# Fitting a minibinder to a diatom thiaminase-2/PQQC domain protein

A greasy surface broken up by charges poses an awkward chemical problem. A binder has to cover the hydrophobic side chains without stranding polar groups that would rather stay in water. That was the task on this largely helical thiaminase-2/PQQC domain-containing protein from *Phaeodactylum tricornutum*.

Target sequence: MSIITGTRFTEKLKASSGEQWNRVVTHRFTKELAAGTIDREVLKKYLVQDHRFLDDFVVLLASIVANARSLSDRIPACQFLALITAKENTYFERCFESMNCSSEERKTIPDAACTTGFCNLMRQVAQNGTLGEMLSVIVVCEWTYMSWADLVKDVTVREDFTTYEWVDLHSGPEFEGVVSEYD

The starting binder had 67 residues, forming two helices and a long tail.

Starting sequence: MSGGEIRRHLLDRALSEVAPAVLAEEDGDEDDDLSEETKARRRRAAREAFTLLAIGPPPMFYDEDLV

The two are predicted to dock like this:
Amino acid sequence: MSIITGTRFTEKLKASSGEQWNRVVTHRFTKELAAGTIDREVLKKYLVQDHRFLDDFVVLLASIVANARSLSDRIPACQFLALITAKENTYFERCFESMNCSSEERKTIPDAACTTGFCNLMRQVAQNGTLGEMLSVIVVCEWTYMSWADLVKDVTVREDFTTYEWVDLHSGPEFEGVVSEYD
Amino acid sequence: MSGGEIRRHLLDRALSEVAPAVLAEEDGDEDDDLSEETKARRRRAAREAFTLLAIGPPPMFYDEDLV
């Protein structure tokens, strides 16, 4: 059901956007991240921008939880909230520590136009949108990131955690099978 | 559940809610439960999100053709 539906959704998005989809999911950023060759300043600026998204993303997910119609519909959003406020947020903090990027330095980096636009979109749909609009934003964000991460996961160099963990956080089940449990 | 399983679970649930609006418009199917206004609002939110991703942080740091 969902895989077939996701494929049709992606194909329709490509048809309406032309080459933009391919630009996004095969962008040189994803290749340089996977190869471990990405410029450290580029990565730092990217992470600062994406970390700013995270706060509004949490608010959007909370609104989804509130507007869902049943516990079974709320559970996926609650589980995702736990993931992004723990493992994903900790990844950002570990990256900034590794880069010696203080909170004061992070404040000096201006918002990108896309950061401002995305934050405004998320706030608007969280406050004034329907559940379907909120989920539309989530689908686009998560489907796009999963698509590029899946394309590069098998060739990702595993030397610098700041690069490979970002791929791992957005890619499919193979990464999950590597993490062992302590019994 | 693993992080990848959690992320996929949310995406699958979100797609089942959102995709009918996108797929139904192209099919022109009258049997669809959703109003045309509801479908249009979902499509607009999806297109705006995608437009922002297409000009998002990676392109801005490498390409000068952003608008």

All structures and binding effects here are model predictions, not experimental findings. Each design edited the current lead, initially the starting binder, and was compared with it.

## R7E, E48D, Y62M and D65A

Binder R7 formed salt bridges with target E88 and E142. E48 rested on target L121, Y62 hydrogen-bonded to target E32, and D65 grazed target R23. Together, the edits seemed to diminish predicted affinity and were dropped. The model could not place this binder reliably. An acid facing two glutamates was a plausible cause, though not an isolated one.

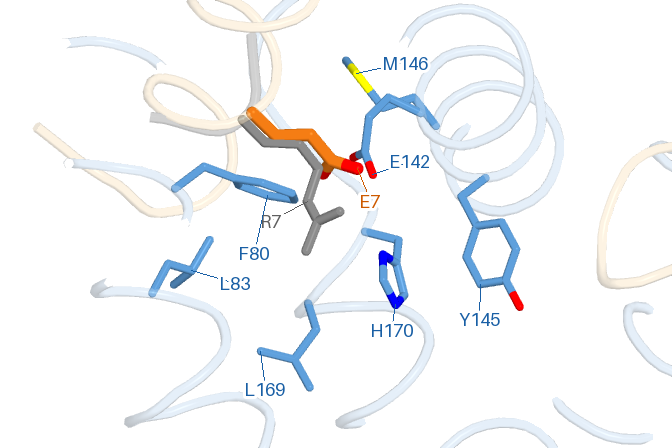
R7E near target F80, E142 and L169, with the old side chain gray, the new one orange and target residues blue. Throughout, dashed lines are the polar contacts of just the one model drawn; the discussion ignores those that don't recur across predictions.

## R42Q

Binder R42 lay against target G132, and its backbone hydrogen-bonded to target S136. For the R42Q variant, predicted binding was about the same, so the lead stayed. Glutamine kept both contacts, suggesting that neither needed the positive charge.

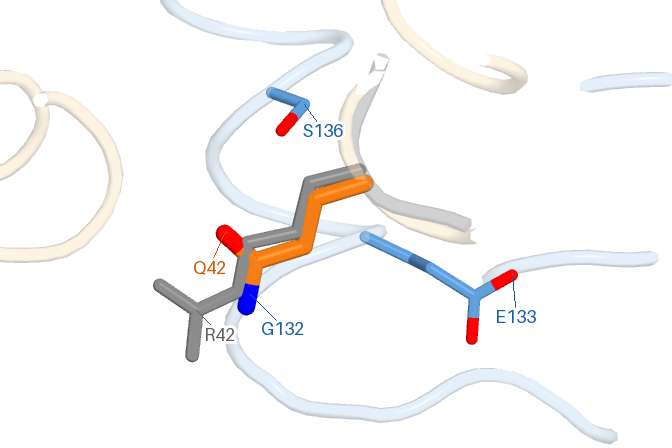
R42Q beside target G132, E133 and S136.

## L10Y, F50Y, L52I and I55L

Binder L10 sat among target P76, A77, F80 and I138. F50 touched target W21 and V140, L52 met target F118, and I55 brushed target C114. With these edits, binding would probably be little changed, and the lead was retained. Y10 kept leucine's partners, but the binder shifted and Y50 lost phenylalanine's hydrophobic contacts. New contacts, including L55 against target L121, may have compensated.

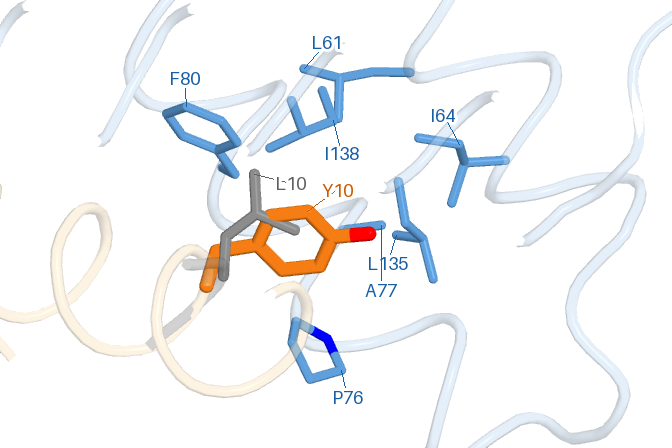
L10Y among target P76, A77, F80 and I138.

## E5K, L10D, R42E and P57V

Binder E5 had no steady partner, L10 occupied its hydrophobic patch, R42 lay by target G132, and P57 touched target Y46 and F53. The predicted result was a loss of binding, with no dependable placement, and the edits were discarded. Burying aspartate beside target F80 and I138 would be costly, but any of the four could have contributed.

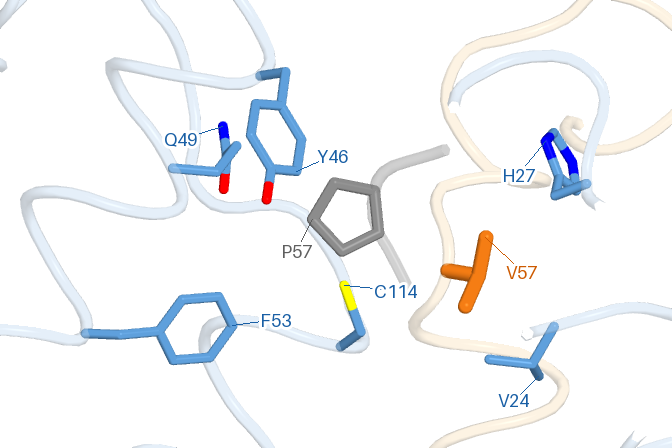
P57V laid onto the earlier pose, near target Y46, Q49 and F53.

## A49F, P59I, M60F and Y62F

Binder A49, in the second helix, touched target V137 and V140. In the tail, P59 met target H27, M60 met target A112, and Y62 hydrogen-bonded to target E32. The combination seemed to enhance predicted affinity greatly and became the current lead.

The binder settled into a different position. F49 reached target L13, V139 and V140. I59 contacted target F29, Y145 and W148, adding a backbone hydrogen bond to Y145. F60 covered target R23, V24 and H27, while F62 gave up the hydrogen bond and gained target I38. Fuller hydrophobic coverage probably helped, although no single edit could be credited.

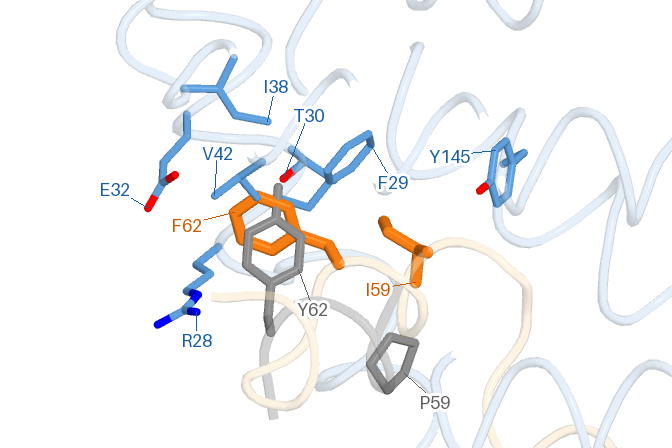
Y62F and P59I near target F29, V42 and Y145, with the old binder laid onto the new pose.

## L15Y

Binder L15, in the first helix, nestled against target I3, V139 and W143. For the L15Y variant, predicted binding deteriorated sharply, and leucine stayed. Tyrosine touched target I3 and F9 but lost V139 and W143 as the binder shifted. Its long, polar-tipped ring probably did not fit leucine's space.

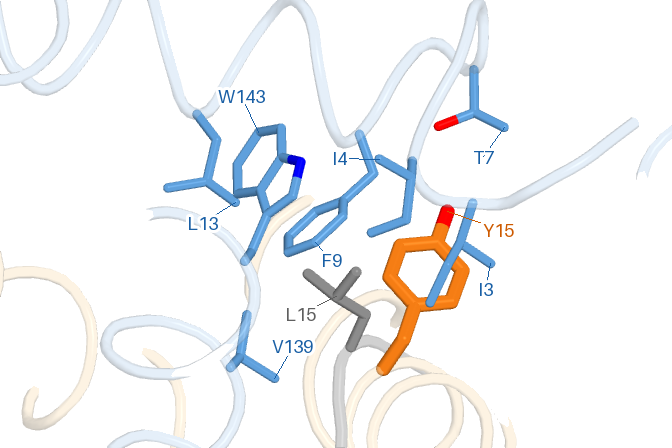
L15Y near target I3, F9, V139 and W143.

## S2K, R41N, P58L and F61V

Binder S2 and R41 made only glancing contacts. P58 lay against target F53 and Y145, and F61 filled a site including target Y46, Q49, F53 and C114. With these edits, binding would probably be severely compromised, so they were rejected. No reliable arrangement emerged. Losing F61's ring or P58's backbone rigidity may have unseated the tail.

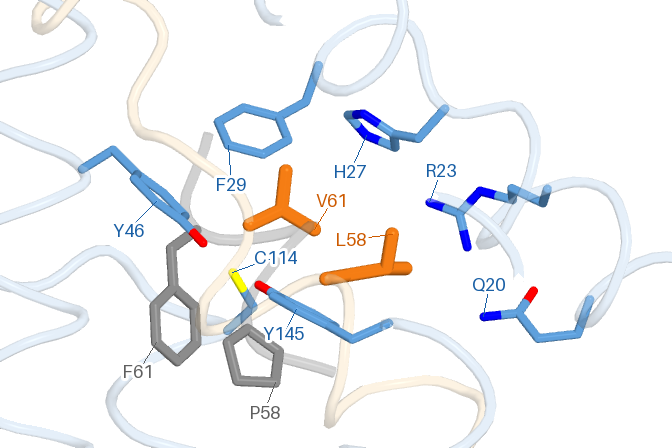
F61V and P58L laid onto the earlier pose, near target Y46, C114 and Y145.

## R7P, R8Y, F49D and V67F

Binder R7 held its two salt bridges, R8 touched target I4 and M146, F49 covered target V139 and V140, and V67 skimmed target R28. Predicted binding fell far below the current lead, which was kept. The model found no convincing complex. Proline could disrupt the first helix, and aspartate would bring charge into a greasy patch, but their effects could not be separated.

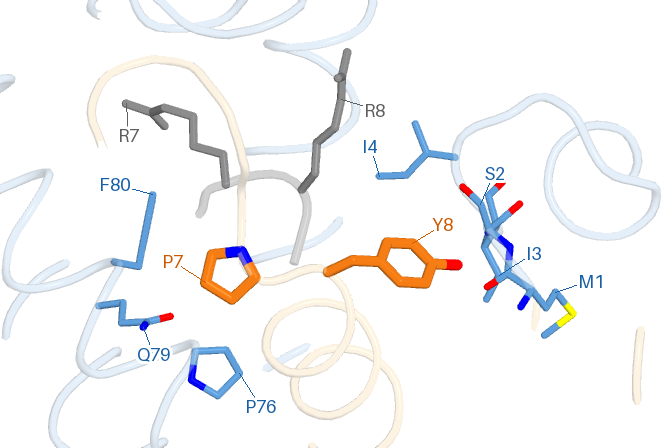
R7P and R8Y laid onto the earlier pose, near target I4, Q79 and F80.

## E26L

Binder E26, late in the first helix, rested against target S16. E26L seemed to enhance predicted affinity and joined the current lead. Leucine kept S16 and added target K12. Lysine has a long hydrocarbon stem beneath its charge, which probably offered leucine a useful surface.

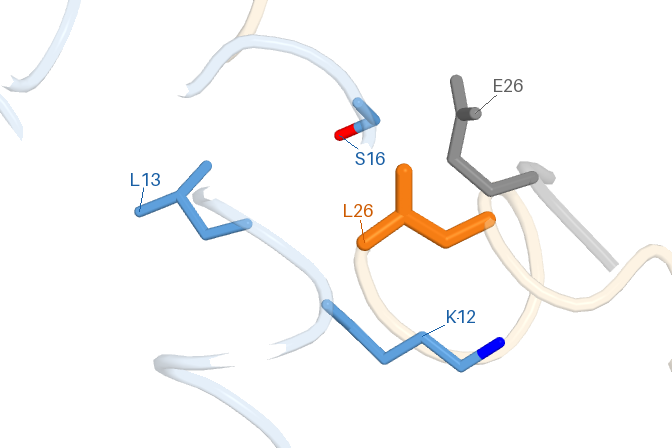
E26L beside target K12, L13 and S16.

## R7L, L11K, F49P and P57L

Binder R7 paired with target E88 and E142, L11 lay against target V139, W143 and M146, F49 covered target V140, and P57 met target V24 and Y145. For this variant, binding probably deteriorated greatly, and it was set aside. Its placement was uncertain. Lost salt bridges, a lysine among hydrophobic groups and a proline within a helix were all plausible causes.

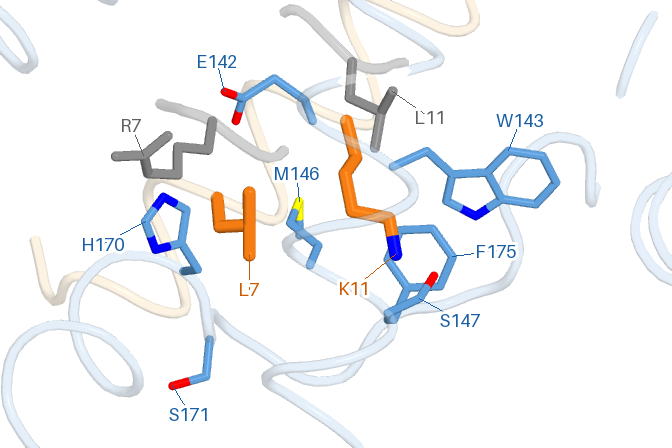
R7L and L11K laid onto the earlier pose, near target E142, W143 and M146.

## E48Q

Binder E48 touched target V125, E133 and S136, placing two negative charges close together. With E48Q, binding would probably be badly compromised, so glutamate stayed. The model no longer positioned the binder with confidence. Removing a repulsion might have been expected to help, and the contacts did not explain the result.

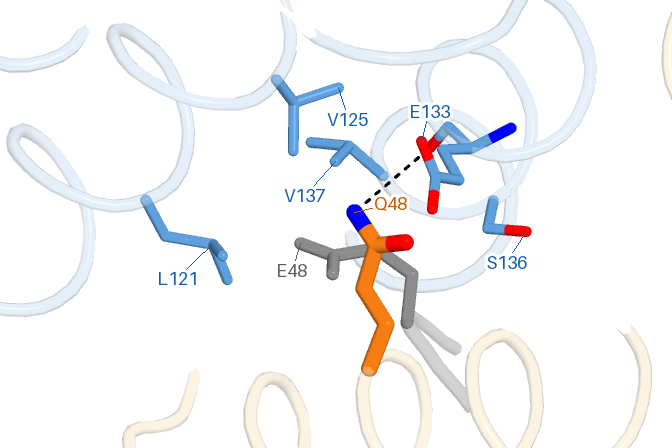
E48Q near target V125, E133 and S136.

## R7T

Besides bridging to target E88 and E142, binder R7 lay along target F80 and L83 and hydrogen-bonded to the backbone of target L169. The predicted result of R7T was a large loss, without a trustworthy complex, and the lead stood. This time the edit came alone. Short, neutral threonine presumably could not replace arginine's reach and charge, an explanation also consistent with the glutamate, proline and leucine variants.

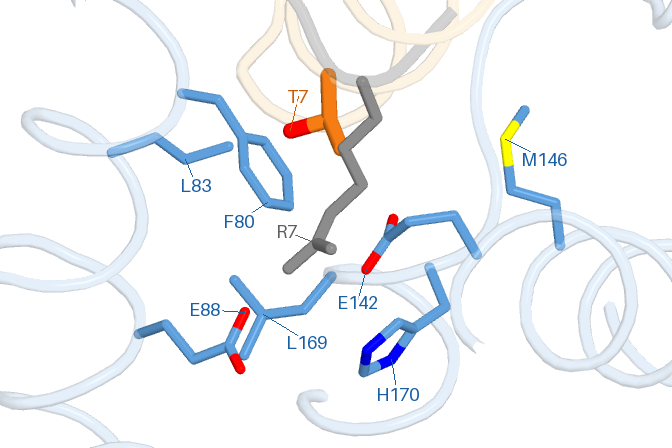
R7T laid onto the earlier pose, near target E88, E142 and L169.

## P20F, L23H, F62L and D65S

Binder P20 had no steady contact, L23 touched target F9 and K12, F62 sat among target H27, F29, I38 and V42, and D65 brushed target A112. The edits seemed to diminish predicted affinity steeply and were not kept. F20 reached target F9, but H23 lost K12, and L62 touched only target F29 and Y46. Thinner coverage at those two positions may have outweighed the new contact.

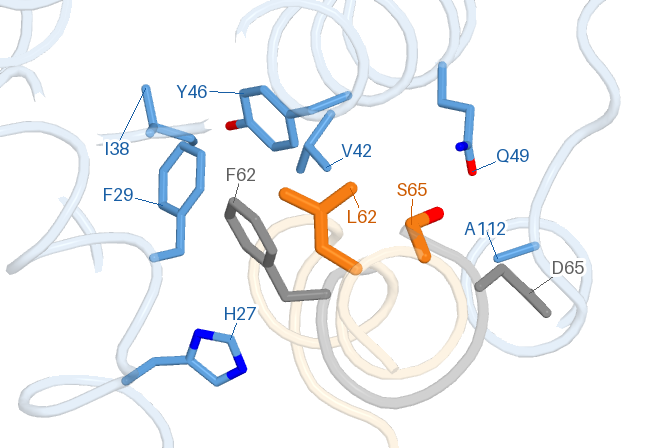
F62L and D65S near target F29, V42 and Y46.

## I6F, A14P, V18I and L53A

Binder I6 touched target Q79, F80 and L83, while A14 and V18 both met target L135. L53 lay against target Q20 and hydrogen-bonded to it through the backbone. For this variant, predicted binding dropped heavily, leaving the lead in place. No credible arrangement was found. A mid-helix proline was one suspect, though the other edits also reshaped the interface.

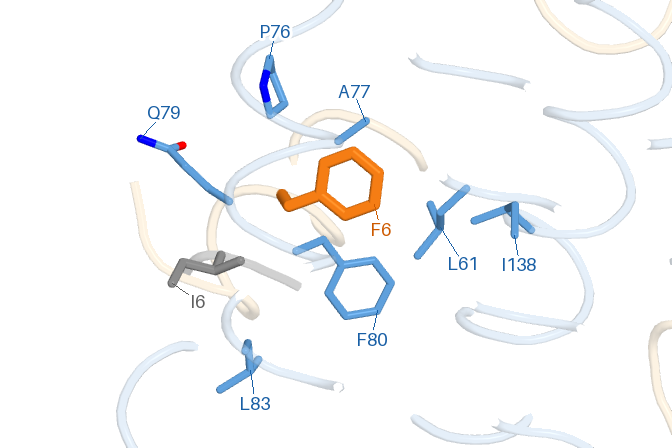
I6F near target Q79, F80 and L83.

## A14Y

Binder A14 tucked its methyl group against target L135 and I138. With A14Y, binding would probably be much weaker, so alanine remained. Tyrosine added target P76, but the binder shifted, and both I6 and R7 lost target F80. The ring probably wedged the helix out of position.

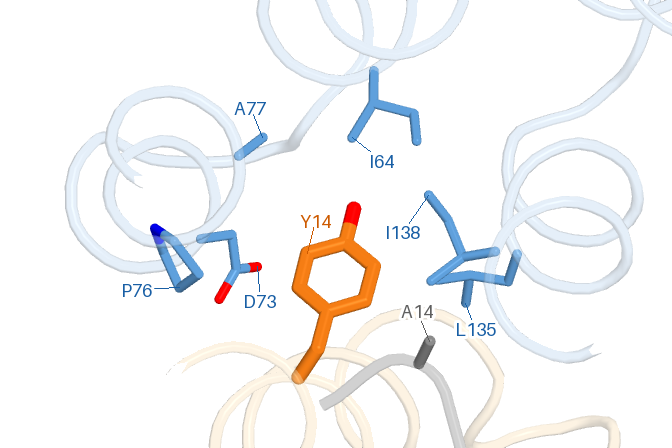
A14Y near target P76, L135 and I138, with the old binder laid onto the new pose.

## E5D, H9R, R41E and E48T

Binder E5 and R41 had no steady partners, H9 touched target P76, and E48 still sat near target E133. The predicted result was a gain in binding, and all four edits entered the current lead. D5 grazed target E174, R9 kept P76, and E41 stayed free. T48 replaced the like-charge pairing with a hydrogen bond to E133. That bond may have helped, but the edit was not isolated, and E48Q had shown that neutrality alone was not enough.

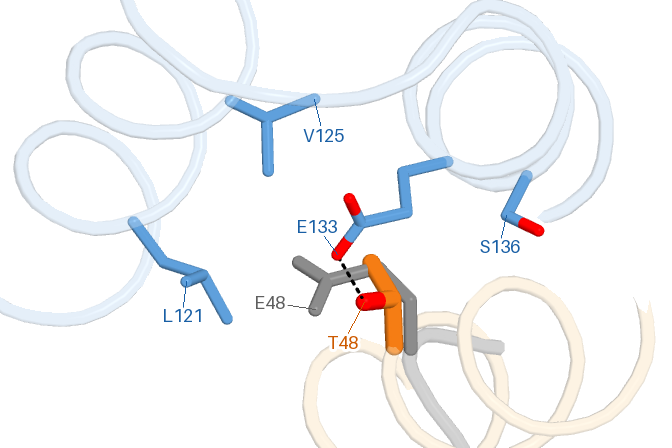
E48T near target L121, E133 and S136.

## The final design

The best design carried E5D, H9R, E26L, R41E, E48T, A49F, P59I, M60F and Y62F. It was predicted to bind far better than the start, with a confidently modelled interface.

Final sequence: MSGGDIRRRLLDRALSEVAPAVLAELDGDEDDDLSEETKAERRRAARTFFTLLAIGPPIFFFDEDLV

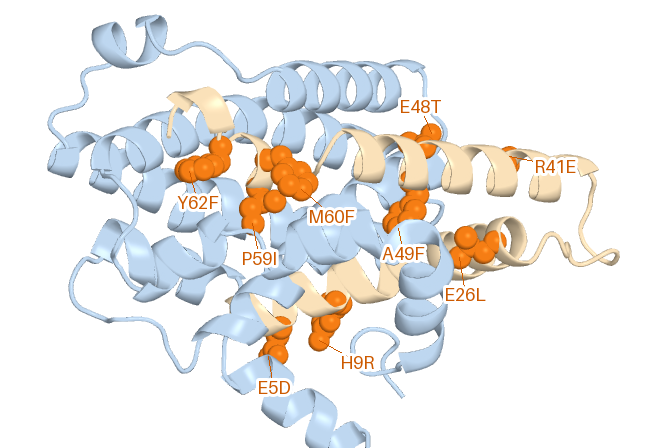
The final complex, with the target pale blue, the binder pale orange and side chains that differ from the start as orange spheres.

## What this target wants

On the binder's first helix, the predictions favored arginine at 7, facing target E88 and E142, with hydrophobic I6, L10 and L11 nearby. They preferred alanine at 14 and leucine at 15 over tyrosine, and leucine over glutamate at 26.

Further along, they favored F49 over target V139 and V140, T48 beside target E133, and a hydrophobic tail built on P57, P58, I59, F60, F61 and F62. That evidence came from grouped edits, so individual preferences were less certain.

The predictions argued most directly against replacing R7, crowding positions 14 and 15, and putting glutamine at 48. More tentatively, they disfavored charges in hydrophobic patches, new prolines within helices, and smaller side chains at 61 and 62.